# Shaping a minibinder against a DUF7700 domain

The binder covered an exposed β-strand on its target, a DUF7700 domain-containing protein from Actinomycetota, along with the target's N-terminus and a neighbouring patch of helices and loops. All structures and binding outcomes described here were computed, not measured.

Target sequence: MPIPMDPAHCVDVPAGPLIFVVESRHLTDEAINSNAVERGRPDATYDSGIDDEGACVHVLSAGDRSEHLRFDCFDNEPHYHYIRQADQQNVVVRFDQFAEGDARDWTLGRLRSRLPHMLGFLGLTELADAVQATDLEPAVAEVERLLSR

Starting minibinder, 67 residues: GQTLEVIYPLGPDPIYLSIAADIDDVKNVVARVIDEDGVVLADLTDKLSPASLRKFRRALRRQYVIN

Predicted starting complex, target first:
Amino acid sequence: MPIPMDPAHCVDVPAGPLIFVVESRHLTDEAINSNAVERGRPDATYDSGIDDEGACVHVLSAGDRSEHLRFDCFDNEPHYHYIRQADQQNVVVRFDQFAEGDARDWTLGRLRSRLPHMLGFLGLTELADAVQATDLEPAVAEVERLLSR
Amino acid sequence: GQTLEVIYPLGPDPIYLSIAADIDDVKNVVARVIDEDGVVLADLTDKLSPASLRKFRRALRRQYVIN
Repeated sequence: MPIPMDPAHCVDVPAGPLIFVVESRHLTDEAINSNAVERGRPDATYDSGIDDEGACVHVLSAGDRSEHLRFDCFDNEPHYHYIRQADQQNVVVRFDQFAEGDARDWTLGRLRSRLPHMLGFLGLTELADAVQATDLEPAVAEVERLLSR
Repeated sequence: GQTLEVIYPLGPDPIYLSIAADIDDVKNVVARVIDEDGVVLADLTDKLSPASLRKFRRALRRQYVIN
């Protein structure tokens, strides 16, 4: 499963049937190793020299805060996740900045127009329908403001 | 355990390389070419060289650790 959110660096943005969570993350070997115990890997030592920073946008169900999508807009290795918690499934899709441009702008576009499709791809048909019927723009504008900080 | 999948875009067409394994059994990697709807276009699992298998196992473990 993906690295858990760090609540100290998160801001919740209510979005009708969803919550958007904007997280500022600094990914280092120390941060990875400190999370290894929570992820069931107490003996893991990671020494890659990784040092990446960026905003992460999480898409949660408002009812139970289950995370379904995560957009990791890191400077060096941007990518995004489809998450099926019940199936213990984590799908990481690499992001091609040369083809798609800035990961943050791309993410905002996805939040505006593609969430029902992405949630439907996860099999979350009822949630996707609810999102389709919701004006998300106030929430997406707030996410955009937080990403610009 | 957990299933981890890493998806790489393969070109200008909307086709992707999917590399997947159970994180507790990464020696058994499944490699597939898929379209934008997840439809399998080709299965490459039995065609991977030992070098490619090592590369994909490392990529899966890295993504599990950092993501």

The binder's first strand paired backbone to backbone with target residues Gln88 to Arg94. The end of its helix lay against target Ile32, Arg41, Tyr46 and Ile50. Each candidate was made from and compared with the reference, the best design up to that point.

## 1. p.Gln2Ser

Predicted binding after p.Gln2Ser was reduced. Binder Gln2, in the N-terminal loop, had rested against target Met1 and Gln88 and hydrogen-bonded to the Met1 backbone. Serine may have been too short to do the same, but the candidate could not be placed reliably on the target.

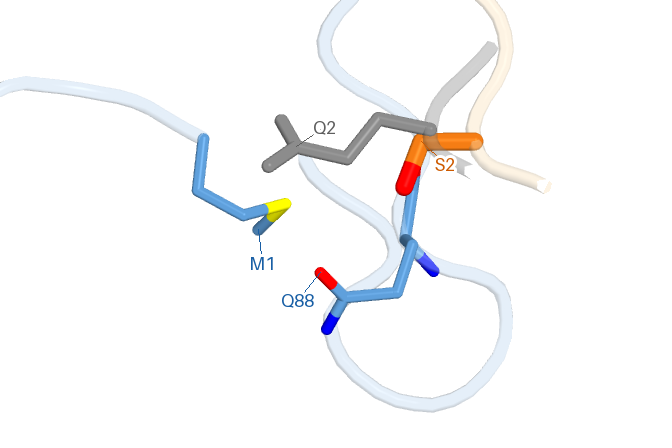
The p.Gln2Ser site, with the old side chain in gray, the new one in orange, and target Met1 and Gln88 in blue. In every panel, a dashed line is a polar contact in that particular model; a bond that most other predictions lack is treated as absent in the text.

## 2. p.Gly1Thr + p.Leu4Gly

The binder was changed by p.Gly1Thr + p.Leu4Gly, and a predicted impairment followed. Binder Gly1 had only grazed target Gln88, while Leu4, in the first strand, had leaned on target Asn90. No dependable complex emerged. Glycine's flexibility could have loosened the strand, though neither substitution was tested alone.

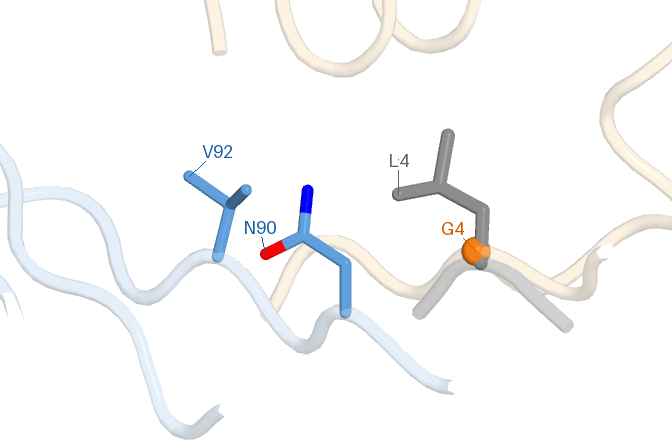
The p.Leu4Gly site with target Asn90 and Val92.

## 3. p.Arg62Met + p.Gln63Asn

Carrying p.Arg62Met + p.Gln63Asn, the binder was expected to bind less well than the reference. In its helix, Arg62 had formed a salt bridge with target Glu77 and a hydrogen bond with Tyr46, while Gln63 had brushed target Val92 and Arg94. Uncharged methionine cannot keep that bridge, a plausible cost, although the candidate's position was uncertain.

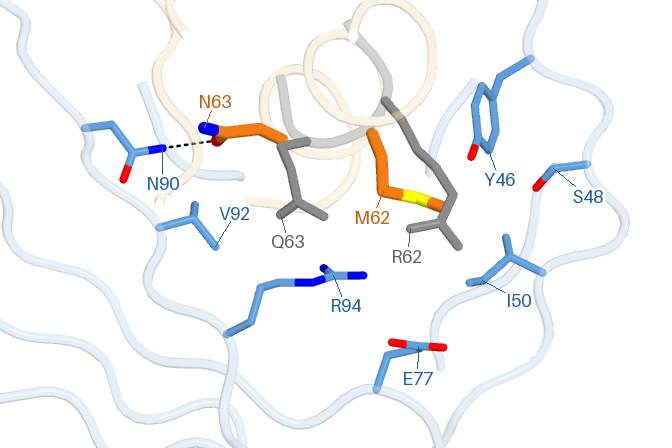
The p.Arg62Met + p.Gln63Asn sites with target Tyr46, Glu77, Val92 and Arg94.

## 4. p.Leu4Lys

In the p.Leu4Lys candidate, modelled recognition of the target was poorer than in the reference. A flexible, positive side chain replaced the leucine that had touched target Asn90. The charge may have been unwelcome there, but no trustworthy arrangement was available to show why.

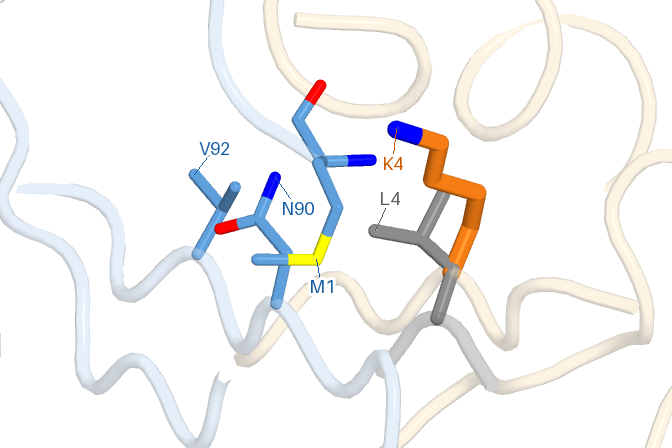
The p.Leu4Lys site with target Met1, Asn90 and Val92.

## 5. p.Gln2Phe + p.Tyr64Phe

For p.Gln2Phe + p.Tyr64Phe, the computed strength of binding shrank. Binder position 2 lost the amide that had bonded to target Met1, and helix residue Tyr64, which had lain against target Arg41, lost its hydroxyl. Either loss of polarity could have mattered, and the binding mode was unresolved.

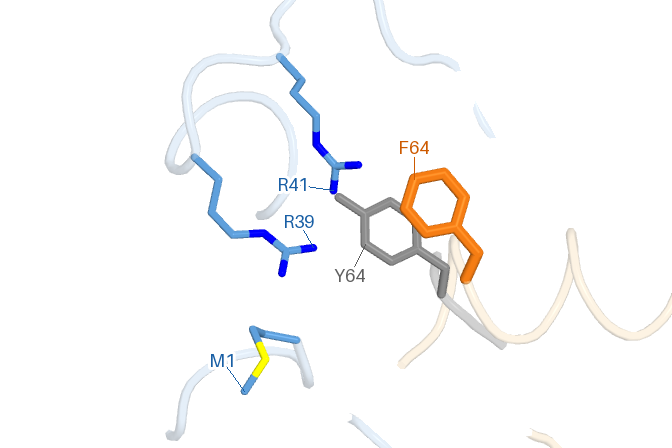
The p.Tyr64Phe site with target Met1, Arg39 and Arg41.

## 6. p.Pro9Glu

Binding after p.Pro9Glu was predicted to weaken. Binder Pro9 had met target Arg94 at the far end of the paired strand. Glutamate there might have been repelled by the target's nearby Asp96 and Glu100, though the complex was too uncertain to confirm this. The starting design remained the reference.

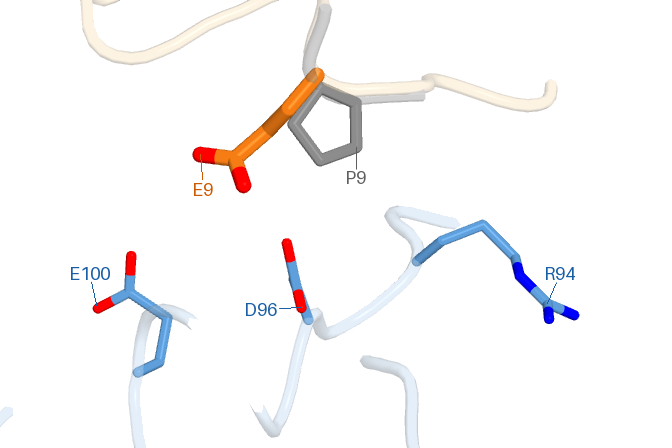
The p.Pro9Glu site with target Arg94, Asp96 and Glu100.

## 7. p.Leu4Asn + p.Ile7Trp

The binder received p.Leu4Asn + p.Ile7Trp, and predicted binding was enhanced. In the first strand, Trp7 kept isoleucine's contacts with target Val91 and Val93 and its backbone bonds to Val92 and Arg94, while also reaching Phe121. Binder Asn4 made no lasting contact. Elsewhere, binder Tyr16 met target Val93, and binder Asp37 hydrogen-bonded to target His117.

The large indole probably covered the hydrophobic patch more fully, though its effect was not isolated. Both substitutions entered the reference.

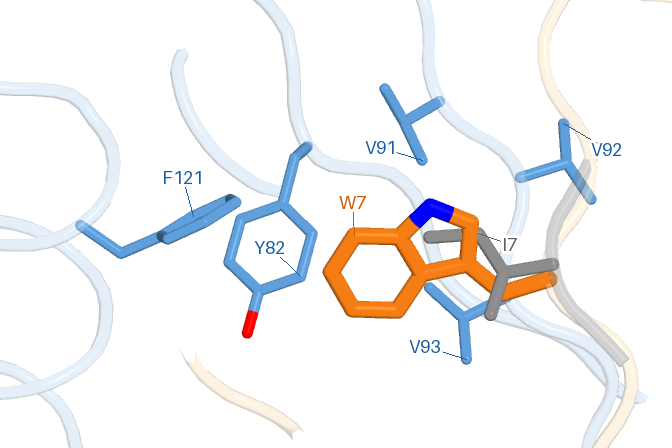
The p.Ile7Trp site with target Val91, Val93 and Phe121.

## 8. p.Gln2Lys + p.Tyr8Arg

With p.Gln2Lys + p.Tyr8Arg, the binder fell below the reference in predicted binding. Its Lys2 still touched target Gln88 but let go of Met1. In the strand, Arg8 set a positive charge beside target Arg94, where tyrosine had nestled, and binder Gln63 lost a hydrogen bond to the target's Asn90 backbone. Repulsion and lost contacts may both have contributed.

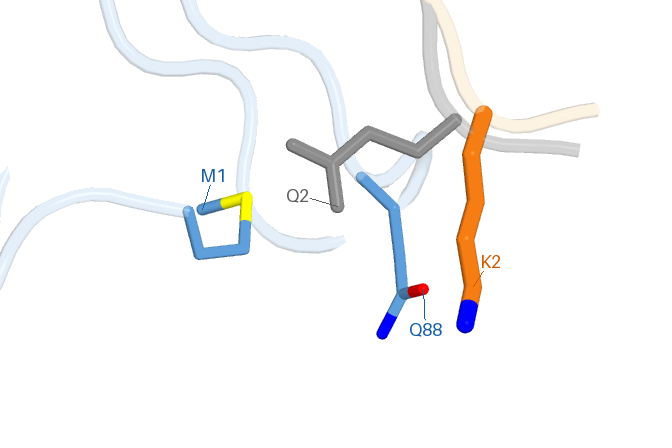
The p.Gln2Lys site with target Met1 and Gln88.

## 9. p.Gln2Glu

In the p.Gln2Glu candidate, predicted recognition was greatly improved over the reference. Binder Glu2 engaged target Met1 and Gln88 just as glutamine had. Binder Gln63 moved its hydrogen bond from target Asn90 to Arg94, binder Val65 reached target Ala44, and binder Asn67 traded contact with target His81 for a hydrogen bond to Asn90.

Negative charge may have suited a region bearing target Arg39 and Arg41, but the glutamate's own contacts did not explain so large a gain. This candidate became the reference.

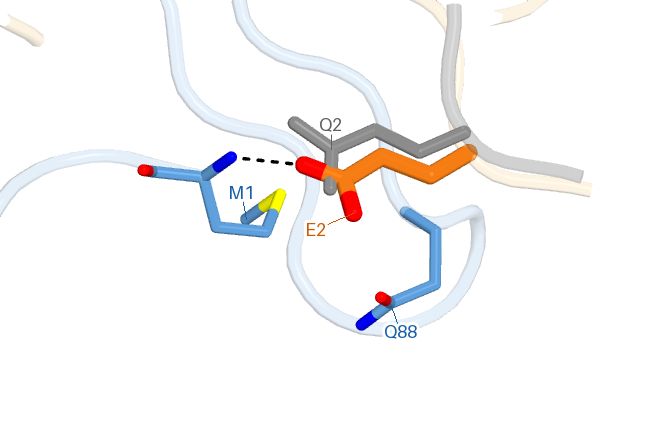
The p.Gln2Glu site with target Met1 and Gln88.

## 10. p.Trp7Phe + p.Val65Trp

For p.Trp7Phe + p.Val65Trp, modelled binding strength dropped sharply. Binder Phe7 kept the same partners as tryptophan, and Trp65, in the helix, added target Ile32, Ala36 and Arg41 to valine's Ala44 and Tyr46. Other gains included a salt bridge from binder Glu2 to target Arg39.

However, binder Gln63, Tyr64 and Asn67 lost hydrogen bonds to target Arg94, Arg41 and Asn90, respectively. The bulky Trp65 may have displaced its neighbours, or the smaller Phe7 may have covered its patch less well.

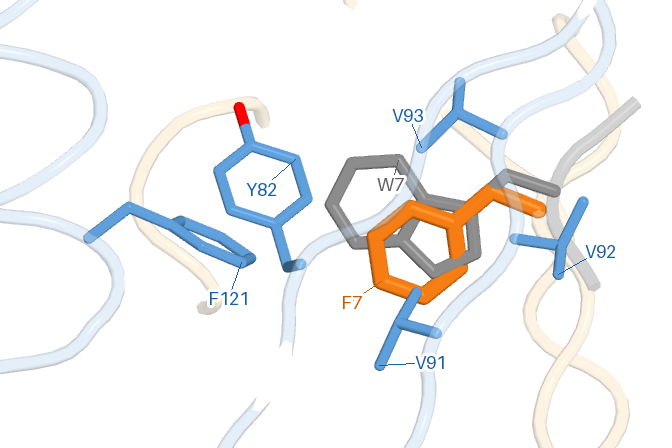
The p.Trp7Phe site with target Val91, Val93 and Phe121.

## 11. p.Val65Phe

Computed binding after p.Val65Phe was essentially unchanged. The ring retained valine's contacts with target Ala44 and Tyr46 and extended to Ile32 and Ala36. There appeared to be room for an aromatic group, but touching more residues brought no clear benefit, and the reference kept valine.

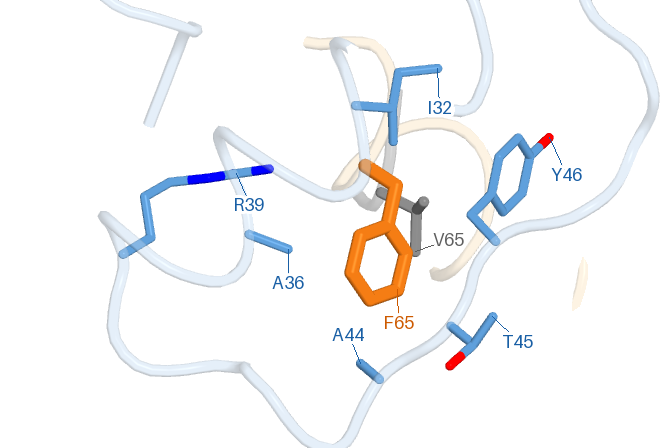
The p.Val65Phe site with target Ile32, Ala36, Ala44 and Tyr46.

## 12. p.Asn4Leu + p.Pro9Arg

The binder was altered by p.Asn4Leu + p.Pro9Arg, and a large predicted enhancement followed. The restored Leu4 settled against target Asn90, which asparagine had only skimmed. Binder Arg9 left proline's partner, target Arg94, to lie along Asp96 and Ala99 and form a salt bridge with Glu100. Binder Glu2 also gained a salt bridge to target Arg41, binder Thr3 a backbone bond to target Asn90, and binder Val65 a contact with target Ile32, while binder Arg62 lost its bond to target Tyr46.

Arginine plausibly complemented the acidic patch, and leucine generally suits a strand better than asparagine. Their shares could not be separated, and both were carried forward.

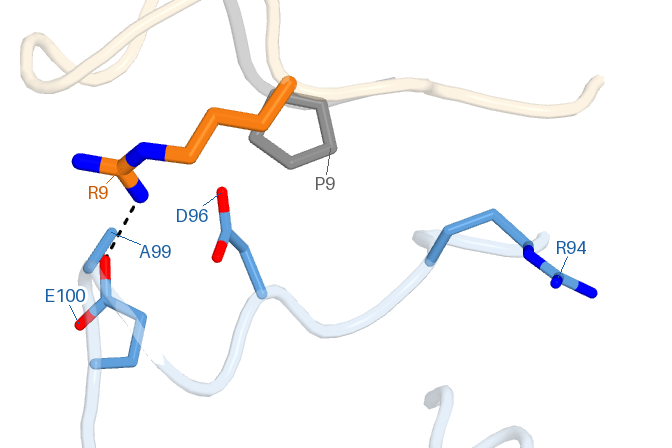
The p.Pro9Arg site with target Arg94, Asp96, Ala99 and Glu100.

## 13. p.Glu2Thr + p.Asn67Ile

Carrying p.Glu2Thr + p.Asn67Ile, the binder was severely impaired in predicted binding. Its Thr2 hydrogen-bonded to target Gln88 but lacked the Arg41 salt bridge and the bond to Met1. At the binder's C-terminus, Ile67 kept the backbone pairing with target Ile3 and touched His81, but gave up Pro2 and the hydrogen bonds to Met1 and Asn90. Polar anchors lost at either end could account for the decline.

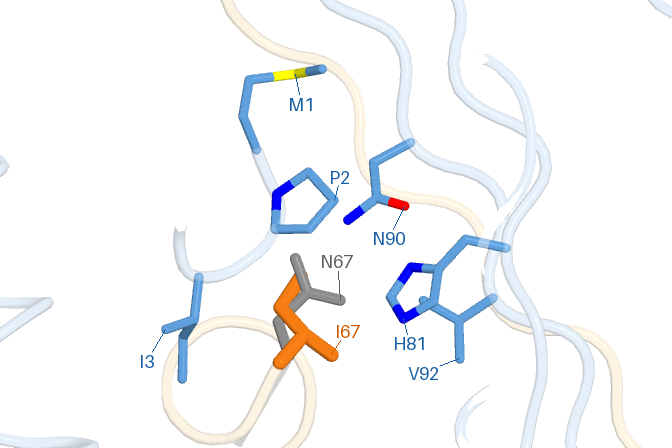
The p.Asn67Ile site with target Met1, Ile3, His81 and Asn90.

## 14. p.Arg62Ser + p.Tyr64Asn

In the p.Arg62Ser + p.Tyr64Asn candidate, expected recognition was poorer than in the reference. Both shorter helix side chains scarcely reached the target. Serine forfeited the salt bridge to target Glu77, and asparagine lost tyrosine's hydrogen bond to target Arg39 and contact with Ala44. Salt bridges from binder Glu2 and Asp24 to target Arg41 also vanished, and binder Ile66 left target Ile50, suggesting a wider loosening.

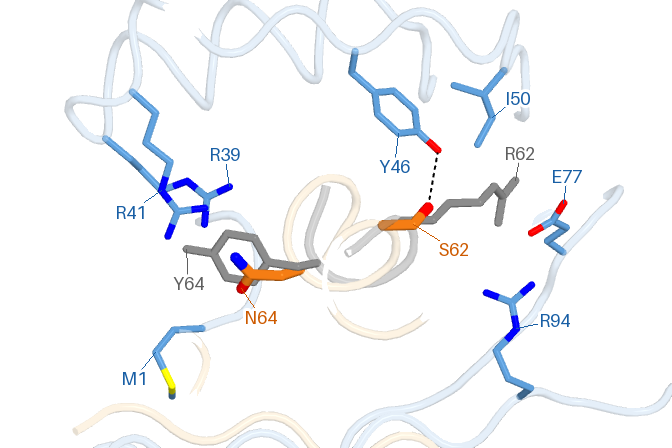
The p.Arg62Ser + p.Tyr64Asn sites with target Arg39, Arg41, Tyr46 and Glu77.

## 15. p.Glu2Lys

For p.Glu2Lys, predicted affinity fell steeply. Lysine retained only target Gln88, losing Met1 and the Arg41 salt bridge. Binder Asp24 also parted from target Arg41, and binder Gln63 from target Val92 and Arg94, although binder Asn67 picked up target His79 and His81. As a single substitution, this charge reversal supported the inference that the site preferred an acid.

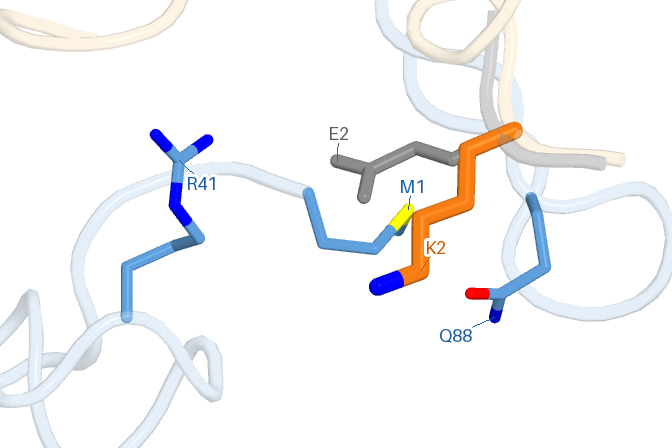
The p.Glu2Lys site with target Met1, Arg41 and Gln88.

## 16. p.Asp24Gln + p.Tyr64Glu

Modelled binding after p.Asp24Gln + p.Tyr64Glu stayed about the same. Binder loop position 24 surrendered its salt bridge to target Arg41, while binder Glu64 formed one with that arginine in place of tyrosine's contacts. Moving the charge may have balanced the loss. Binder Ile66 gained target Leu27, and binder Asn67 lost its bond to target Met1. Neither substitution was kept.

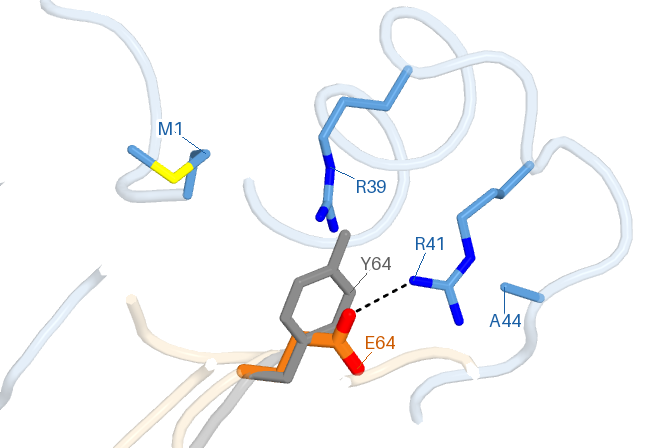
The p.Tyr64Glu site with target Arg39, Arg41 and Ala44.

## 17. p.Glu2Val + p.Asn67Val

The binder took on p.Glu2Val + p.Asn67Val, and the predicted result was a large impairment. Its Val2 hardly touched target Met1 and Gln88 and could not pair with Arg41. Its Val67 kept the backbone bond to target Ile3 and lay against His79, His81 and Val92, but lacked asparagine's bonds to Met1 and Asn90. Binder Leu4 also slipped from target Asn90. Nonpolar contact apparently could not replace the lost polar interactions.

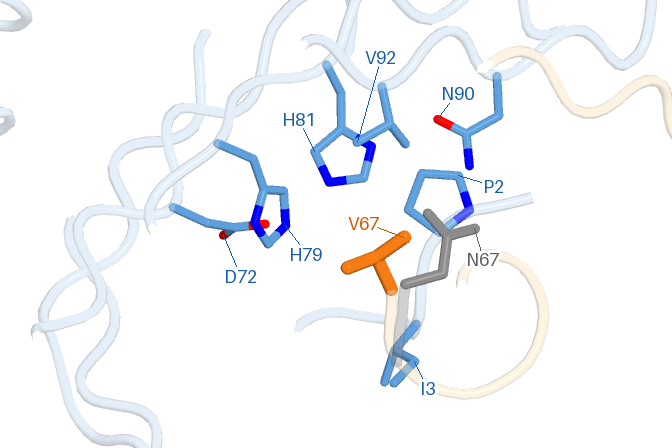
The p.Asn67Val site with target Ile3, His79, His81 and Val92.

## The resulting design and the target's preferences

Candidate 12 was the best overall, with predicted binding far above the start. Its net change was p.Gln2Glu + p.Ile7Trp + p.Pro9Arg.

Final sequence: GETLEVWYRLGPDPIYLSIAADIDDVKNVVARVIDEDGVVLADLTDKLSPASLRKFRRALRRQYVIN

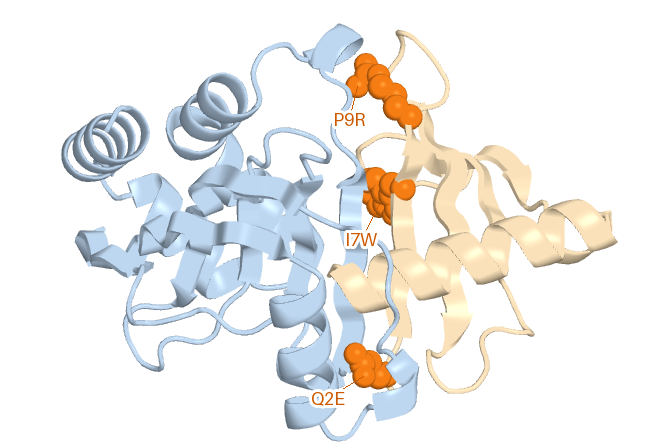
The whole final complex, with the target in pale blue, the binder in pale orange, and side chains differing from the start as orange spheres.

The predictions favored a binder strand paired with the target through the backbones of positions 3, 5 and 7, with side chains matched to the surface alongside it. That meant glutamate at position 2 near target Met1 and Arg41, leucine at 4 against target Asn90, tryptophan at 7 over target Val91, Val93 and Phe121, and arginine at 9 beside target Asp96 and Glu100. The evidence was most direct for glutamate, since tryptophan and arginine each arrived with a second substitution.

At the binder's other end, paired substitutions suggested keeping Arg62 for target Glu77, a partner for the target's arginines at position 64, and a hydrogen-bonding Asn67. Binder positions 65 and 66 supplied hydrophobic contact, with valine sufficient at 65.

The predictions disfavored lysine, short or nonpolar side chains at binder position 2, lysine at 4 and glutamate at 9. Glycine at 4, arginine at 8 and tryptophan at 65 also warranted caution, although each was seen only in combination.